Target, a TPR repeat-containing protein from Chitinophaga: MLNMVLELSPNDGVAYNNRGYVKYKKNDLKEALKDIERAIKYYPANSYAFRNRALIYFAMKQPDKACVDLQRAIQLGFTPMYGNEVQELLEKHCLLNGTH

Starting binder, an antibody Fv: VH: DVQLQESGPSLVKPSQTLSLTCSVTGDSIKYGLWSWIRKFPGNRLEYMGFVNNVGVTDYNPSLKSRISITRDTSKNQYYLDLNSVTTEDTATYYCANLDYGYWGQGTLVTVSA VL: DIVLTQSPATLSVTPGNSVSLSCRASQSVITALHWYQQKSHESPRLLIKYADELESGIPSRFSGSGSGTDFTLSINSVETEDFGMYFCQQGYKDPWTFGGGTKLEIK

Predicted complex (target, then binder):
Amino acid sequence: MLNMVLELSPNDGVAYNNRGYVKYKKNDLKEALKDIERAIKYYPANSYAFRNRALIYFAMKQPDKACVDLQRAIQLGFTPMYGNEVQELLEKHCLLNGTH
Amino acid sequence: DVQLQESGPSLVKPSQTLSLTCSVTGDSIKYGLWSWIRKFPGNRLEYMGFVNNVGVTDYNPSLKSRISITRDTSKNQYYLDLNSVTTEDTATYYCANLDYGYWGQGTLVTVSA
Amino acid sequence: DIVLTQSPATLSVTPGNSVSLSCRASQSVITALHWYQQKSHESPRLLIKYADELESGIPSRFSGSGSGTDFTLSINSVETEDFGMYFCQQGYKDPWTFGGGTKLEIK
Repeated sequence: MLNMVLELSPNDGVAYNNRGYVKYKKNDLKEALKDIERAIKYYPANSYAFRNRALIYFAMKQPDKACVDLQRAIQLGFTPMYGNEVQELLEKHCLLNGTH
Repeated sequence: DVQLQESGPSLVKPSQTLSLTCSVTGDSIKYGLWSWIRKFPGNRLEYMGFVNNVGVTDYNPSLKSRISITRDTSKNQYYLDLNSVTTEDTATYYCANLDYGYWGQGTLVTVSA
Repeated sequence: DIVLTQSPATLSVTPGNSVSLSCRASQSVITALHWYQQKSHESPRLLIKYADELESGIPSRFSGSGSGTDFTLSINSVETEDFGMYFCQQGYKDPWTFGGGTKLEIK
């Protein structure tokens, strides 16, 4: 059972992240989301998986959830690793600071 | 299994620097958000800060410039330095990785003359 | 800072009964709200992340709900091992903050 072997390691998390992104590119948003959620379960420190889930949430018209994921990607170190994409998306689409 | 263990002095005098070490086994500190959290008498928890996947830190502004979190990936350890402590810094200090739900056992640090 | 207000401060319950614990945020944290349990002399344990995602290894009698500012942790059929402190934590806006806790104790 290949799926059972894949469920409990960071390498499985990377595989699910890659498959989820492919499904996102095909506009298969619900199945993409399932794969990315599995990817995060198995590798919760993968900043790129949170970036991917944010893109899926934007495509699903759920920008609030996307903004939670973009903030998490920043916290995990996305920008030094991959560049400014997430920061730019946060600035364009999200309220980064609530003032009290 | 991943284990986090705090180590350092249990008693620190006011105005000194509190220095703690978190030793991590079972996973690499190169990846994740590696945090310090403290619990005051009366059960109030305070998030102090983290060091992330690429060694960048983020600190609670309430600690201003008193806090420093550093890491040594070759030893698989990360550190807390809290400068100019007062008796109000008396707390149980935890190291943690909240993404994986890992916490150390905690170490009580008393600040007293 | 986002203030998290937990209520009640203490909740007395007979084992077998169900309870709900409240966490209210001073401003929206969307779904970036997490729940921890801390028993006497133990470290906190993650129960629920992102409002409603049950952490692996946590009994299914625990569940979470809510979004925005109002969140609930529910325990269906409380067991004796569940007594202790419960904290909510928001991970949306820096600095991350914790609630003051709810003590769950035997009635």

The site was largely helical. In the starting design, VL I30, Y50 and Y92 gathered around target V68, while VH L33, N52 and N53 lay against target L76. Both chains met at target Q75, and VH D99 formed a salt bridge with target R72. Further contacts reached the target's loop residues P44 and A45, as well as its P80 and M81.

Residues are numbered sequentially along each chain, not by an antibody numbering scheme. All structures and outcomes here are computed predictions, and none was verified by measurement. Each round mutated the best design so far, called the reference, and was compared with it.

## Round 1: VH N53P

VH N53, in CDR-H2, hydrogen-bonded to the backbone of target A45 and L76 and rested against L76. Relative to the starting design, N53P made the Fv a better predicted binder, and the variant became the reference.

Proline gave up the hydrogen bonds but kept the contact with target L76. Its ring restricts the backbone and offers a compact nonpolar surface, which may have been worth more than the polar bonds it replaced.

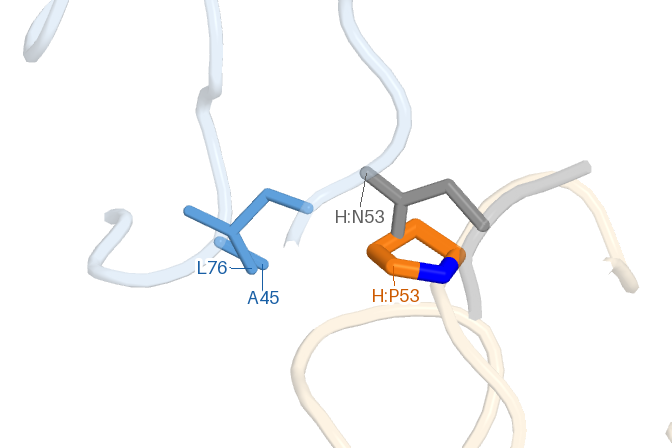
VH N53P beside target A45 and L76, with the old side chain in gray, the new one in orange and target residues in blue. Throughout, dashed lines are the polar contacts of just the one model drawn; only those that persist from model to model count as bonds in the text.

## Round 2: VH P53M

P53M exchanged the proline lying against target L76 for a long, flexible methionine. When binding was modelled, the result was a large loss relative to the reference, so proline stayed.

The variant could not be placed reliably on the target. Since methionine is also nonpolar, proline's advantage probably lay in its shape or rigidity more than in hydrophobicity alone.

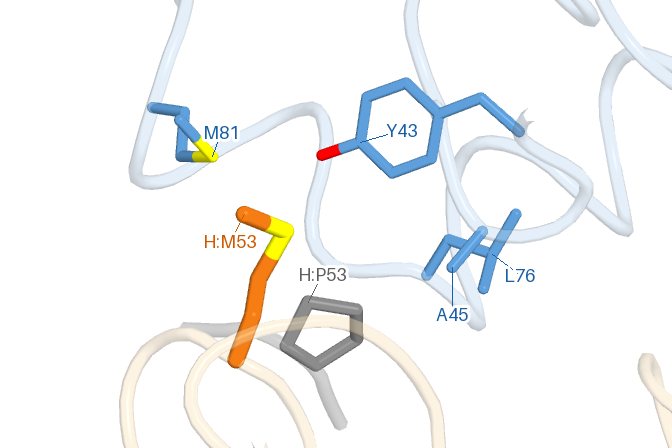
VH P53M with target Y43, A45, L76 and M81.

## Round 3: VH L33W/N52H

VH L33, in CDR-H1, touched target Q75 and L76. VH N52, in CDR-H2, also touched L76 and hydrogen-bonded to the backbone of Q75. Against the reference, L33W/N52H was predicted to leave a much poorer binder, and the pair was dropped.

No dependable pose emerged. Larger rings may have crowded this closely fitted patch, although the loss could not be assigned to either mutation alone.

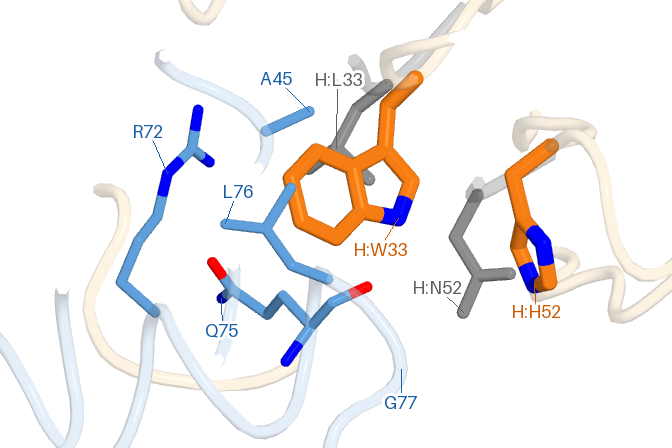
VH L33W/N52H laid onto the reference pose, with target A45, R72, Q75, L76 and G77.

## Round 4: VH D99W

VH D99, in CDR-H3, paired its negative charge with target R72. Compared with the reference, D99W made the Fv a far poorer predicted binder, and aspartate was retained.

The new contacts were uncertain. Tryptophan removed the charge and added a great deal of bulk at once, so the result did not show that the salt bridge itself was essential.

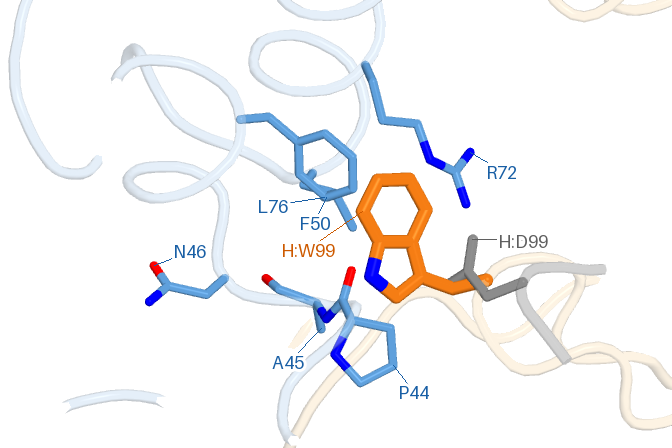
VH D99W laid onto the reference pose, with target P44, A45, N46, F50, R72 and L76.

## Round 5: VH P53D

P53D put an aspartate where the CDR-H2 proline met target L76. Computed binding fell far below that of the reference, and proline again stayed.

The model gave no trustworthy arrangement for this complex. Aspartate is close in size to the original asparagine, so bulk was an unlikely cause. More plausibly, it was costly to lose the ring and bring a charge against a leucine and nearby backbone carbonyls.

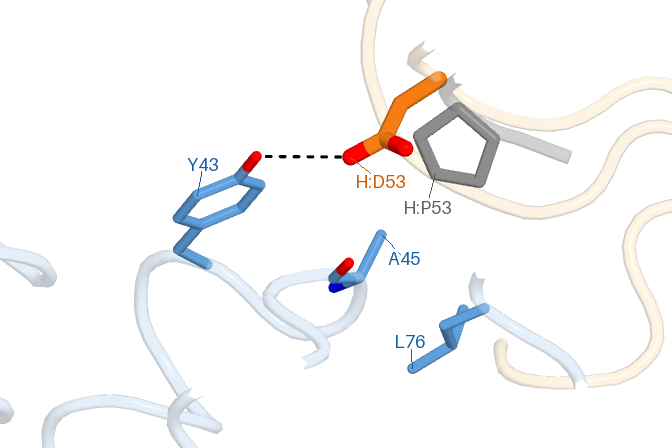
VH P53D with target Y43, A45 and L76.

## Round 6: VH V54L

In the reference, VH V54 of CDR-H2 leaned on target M81. V54L was predicted to leave a poorer binder and was not kept.

The variant's position on the target was unresolved. Leucine is longer than valine and branches farther from the backbone, so even this conservative exchange may have disturbed the fit.

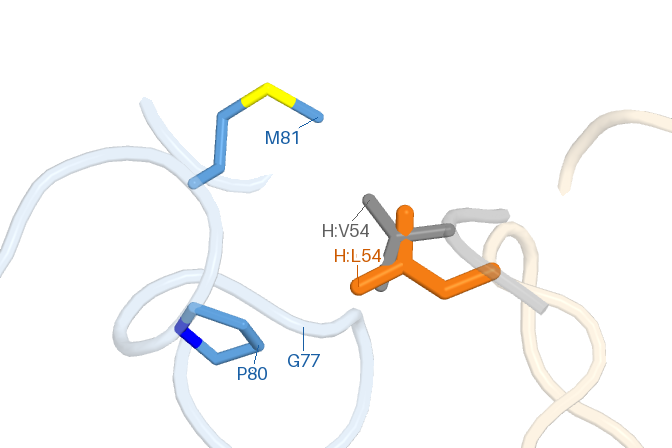
VH V54L with target G77, P80 and M81.

## Round 7: VL S28W

VL S28, in CDR-L1, had no consistent contact with the target. Relative to the reference, S28W made the Fv a poorer predicted binder, so serine remained.

There was no reliable pose to explain the loss. A large aromatic group at the rim of an interface generally helps only if it finds a matching surface.

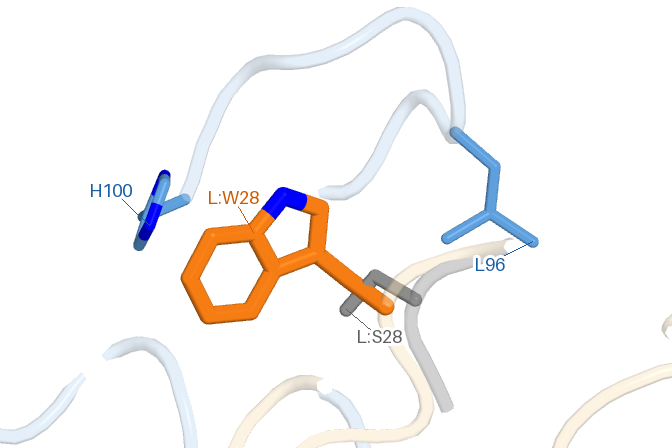
VL S28W with target L96 and H100.

## Round 8: VH N52V

N52V replaced the CDR-H2 asparagine that hydrogen-bonded to the backbone of target Q75 and touched L76. Modelled binding showed a large loss against the reference, and the mutation was discarded.

Although the variant's contacts could not be established, valine's side chain cannot form that hydrogen bond. This single mutation suggested that a small polar group mattered here, and that N52H could have contributed to the loss in round 3.

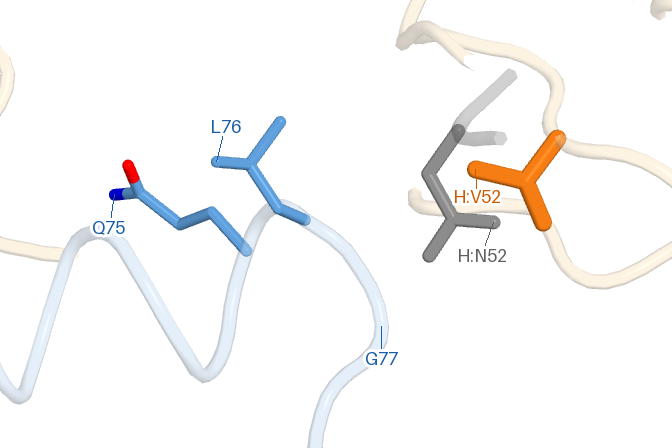
VH N52V laid onto the reference pose, with target Q75, L76 and G77.

## Round 9: VL Y50F

VL Y50, in CDR-L2, sat against target V68, and Y50F removed only its hydroxyl. Against the reference, this was predicted to leave binding about unchanged, so tyrosine was kept.

Phenylalanine preserved the contact with target V68, and VH L33 gained one with target R72. The aromatic ring appeared to do the useful work in this design.

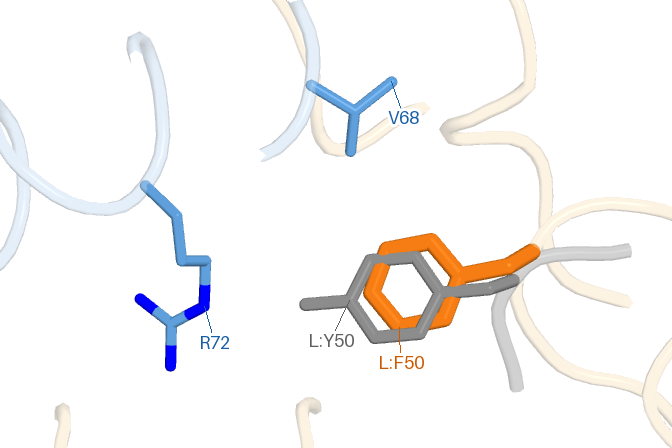
VL Y50F with target V68 and R72.

## Round 10: VL G91K

VL G91, in CDR-L3, hydrogen-bonded to target Q75 through its backbone. G91K made the Fv a poorer predicted binder than the reference and was set aside.

No well-defined complex was obtained. A long, positive side chain may have been hard to accommodate here, particularly near the like charge of target R72.

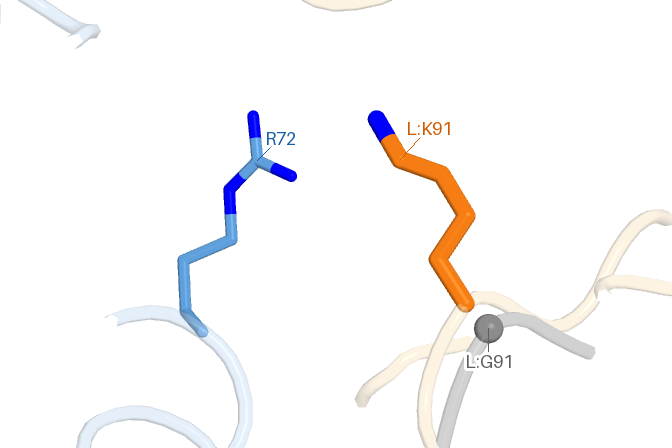
VL G91K with target R72.

## Round 11: VL I30L

VL I30, in CDR-L1, touched target D64 and V68. When binding was computed for I30L, the result was a gain over the reference, and the mutation was carried forward.

Leucine kept the same partners. Elsewhere, VL A32 now met target V68 and VH L33 met target R72. Leucine and isoleucine differ only in branching, so the new shape may have let the Fv settle more closely onto the helix.

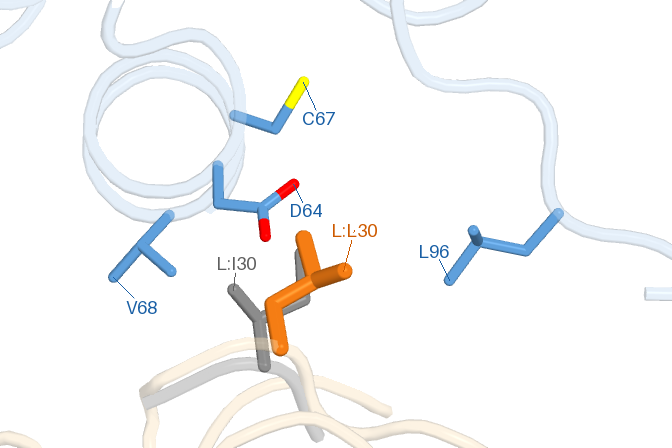
VL I30L with target D64, C67, V68 and L96.

## Round 12: VL G91S

In the new reference, VL G91 only grazed target Q75. G91S was predicted to leave an equivalent binder, and the reference stood.

Serine made a backbone hydrogen bond to target Q75, as glycine had in an earlier design. The position seemed to have room for a small, neutral side chain, though not for lysine.

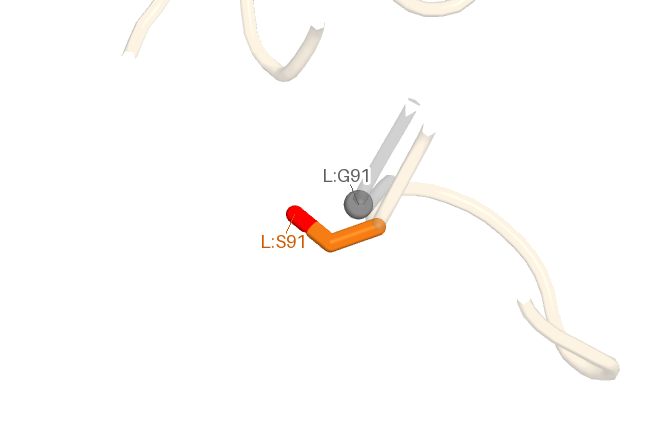
VL G91S, with no target residue near enough to be drawn.

## Round 13: VH L33I/V56Q

VH L33 lay against target R72, Q75 and L76, whereas VH V56, in CDR-H2, had no lasting target contact. Relative to the reference, L33I/V56Q made the Fv a better predicted binder, and both mutations were adopted.

Isoleucine held on to target Q75 and L76 but no longer touched R72, while glutamine reached target P80. The longer side chain at VH 56 may have extended the interface, or isoleucine may have fitted its center better. Neither mutation was tested alone.

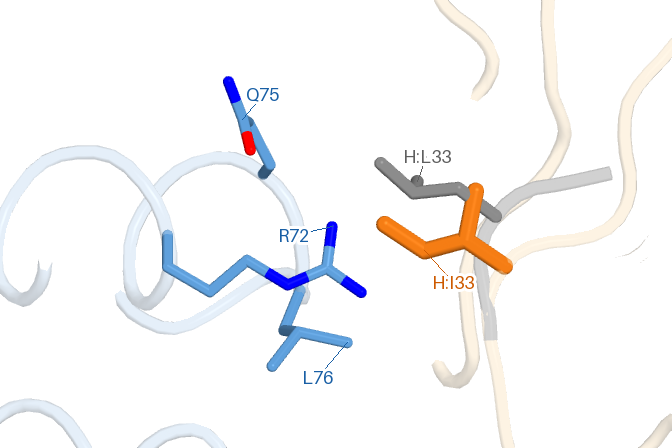
VH L33I with target R72, Q75 and L76.

## Round 14: VL G91S/P95S

Both mutations lay in CDR-L3, where VL G91 was again hydrogen-bonded through its backbone to target Q75 and VL P95 had no regular target contact. For G91S/P95S, modelled binding showed a gain over the reference, and the pair was carried forward.

VL S91 kept the backbone bond, and VL S95 still did not engage the target. Elsewhere, VL D94 gained a hydrogen bond to target Q75, VH V54 packed against target M81, and VH D99 packed against target R72. VH N52 lost its contact with target L76.

Removing the proline may have let the loop turn VL D94 toward the target. G91S alone had been neutral, which pointed to P95S or the combination, but that comparison came from an earlier reference.

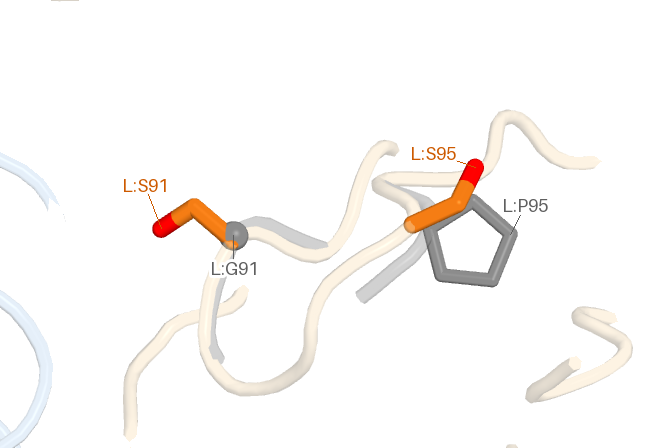
VL G91S/P95S, with no target residue close enough to be shown.

## Round 15: VL L30I

VL L30 now touched target D64, C67 and V68, and L30I restored the starting residue. Against the reference, the reversal was predicted to leave binding about the same, so leucine stayed.

Isoleucine met target D64 and V68 but not C67. The packing of VL A32 on target V68 and of VH D99 on target R72 also disappeared, so the contacts did not explain the tie. Leucine's advantage in round 11 may have depended on the rest of the sequence, which had since changed.

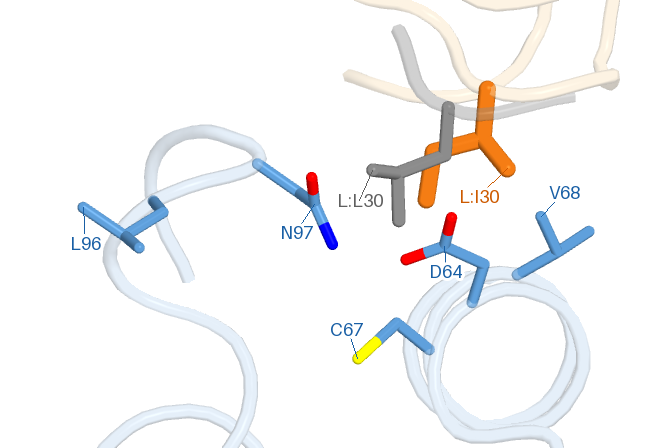
VL L30I with target D64, C67, V68, L96 and N97.

## Round 16: VH Y100N/VL W96F

VH Y100, in CDR-H3, rested on target P44, and VL W96, in CDR-L3, rested on target Q75. Relative to the reference, Y100N/W96F made an equivalent predicted binder, and neither mutation was adopted.

Asparagine made no stable target contact, while phenylalanine still met target Q75. Unless the mutations offset each other, the contact with target P44 was probably dispensable and a smaller ring was enough at VL 96.

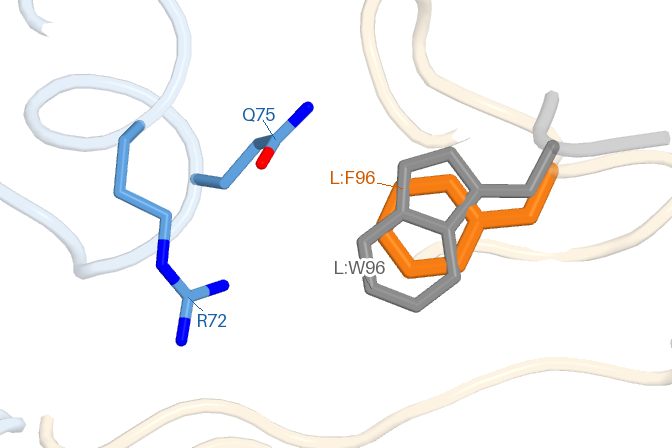
VL W96F with target R72 and Q75.

## Round 17: VH D27M/D99Q

VH D27, in CDR-H1, touched target L6, and VH D99 both packed against target R72 and formed a salt bridge with it. When binding was modelled for D27M/D99Q, the result was parity with the reference, which was retained.

Methionine touched target L8 instead, glutamine only brushed target R72, and VL Y50 gained a hydrogen bond to that arginine. The new bond or the methionine contact may have made up for the salt bridge. In this light, the loss with D99W may have owed more to bulk than to the missing charge.

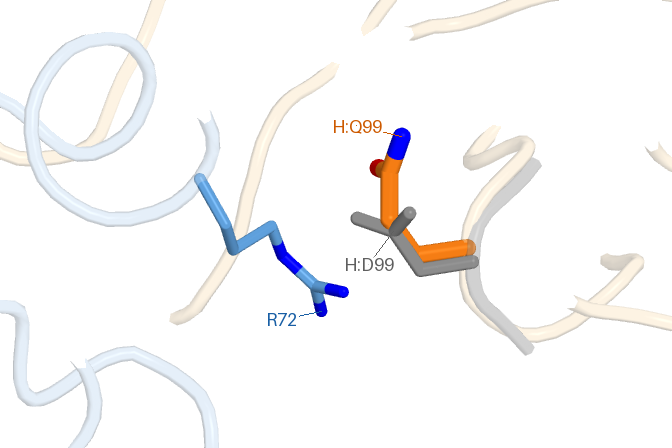
VH D99Q with target R72.

## The final design

The best design was the one from round 14, carrying VH L33I/N53P/V56Q and VL I30L/G91S/P95S. It was predicted to bind far better than the start, and its interface was modelled with confidence.

Final sequence: VH: DVQLQESGPSLVKPSQTLSLTCSVTGDSIKYGIWSWIRKFPGNRLEYMGFVNPVGQTDYNPSLKSRISITRDTSKNQYYLDLNSVTTEDTATYYCANLDYGYWGQGTLVTVSA VL: DIVLTQSPATLSVTPGNSVSLSCRASQSVLTALHWYQQKSHESPRLLIKYADELESGIPSRFSGSGSGTDFTLSINSVETEDFGMYFCQQSYKDSWTFGGGTKLEIK

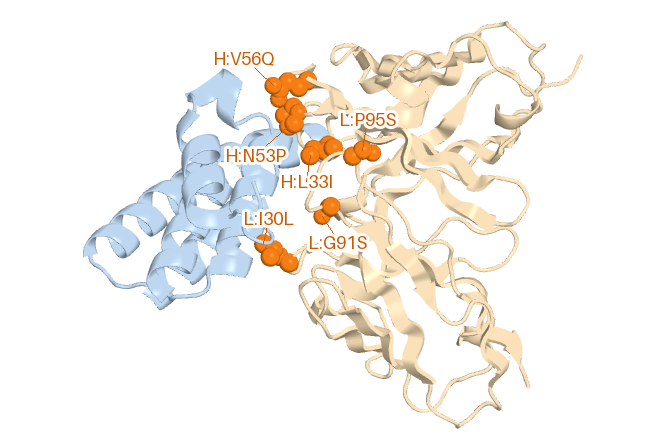
The whole final complex, with the target in pale blue, the binder in pale orange and the side chains that differ from the start as orange spheres.

## What this target wants from a binder

The predictions favored a close fit around target Q75 and L76, using compact side chains: an aliphatic residue at VH 33, asparagine at VH 52 to bond to the target backbone, and proline at VH 53. VL also engaged target Q75, through the backbone of a small residue at 91, a hydrogen bond from D94 and an aromatic ring at 96.

Around target V68, the favored surface was mostly nonpolar, with leucine or isoleucine at VL 30, alanine at VL 32 and aromatic rings at VL 50 and 92. Target M81 was better served by valine than leucine at VH 54, and glutamine at VH 56 reached target P80 as part of a favorable pair. Target R72 appeared to suit a polar partner, though not necessarily a charged one.

The predictions argued against methionine or aspartate at VH 53, valine at VH 52, larger rings at VH 33 and 52 together, lysine at VL 91, and tryptophan at VH 99 or VL 28. Overall, they favored modest changes in side-chain shape and loop flexibility over large additions of bulk.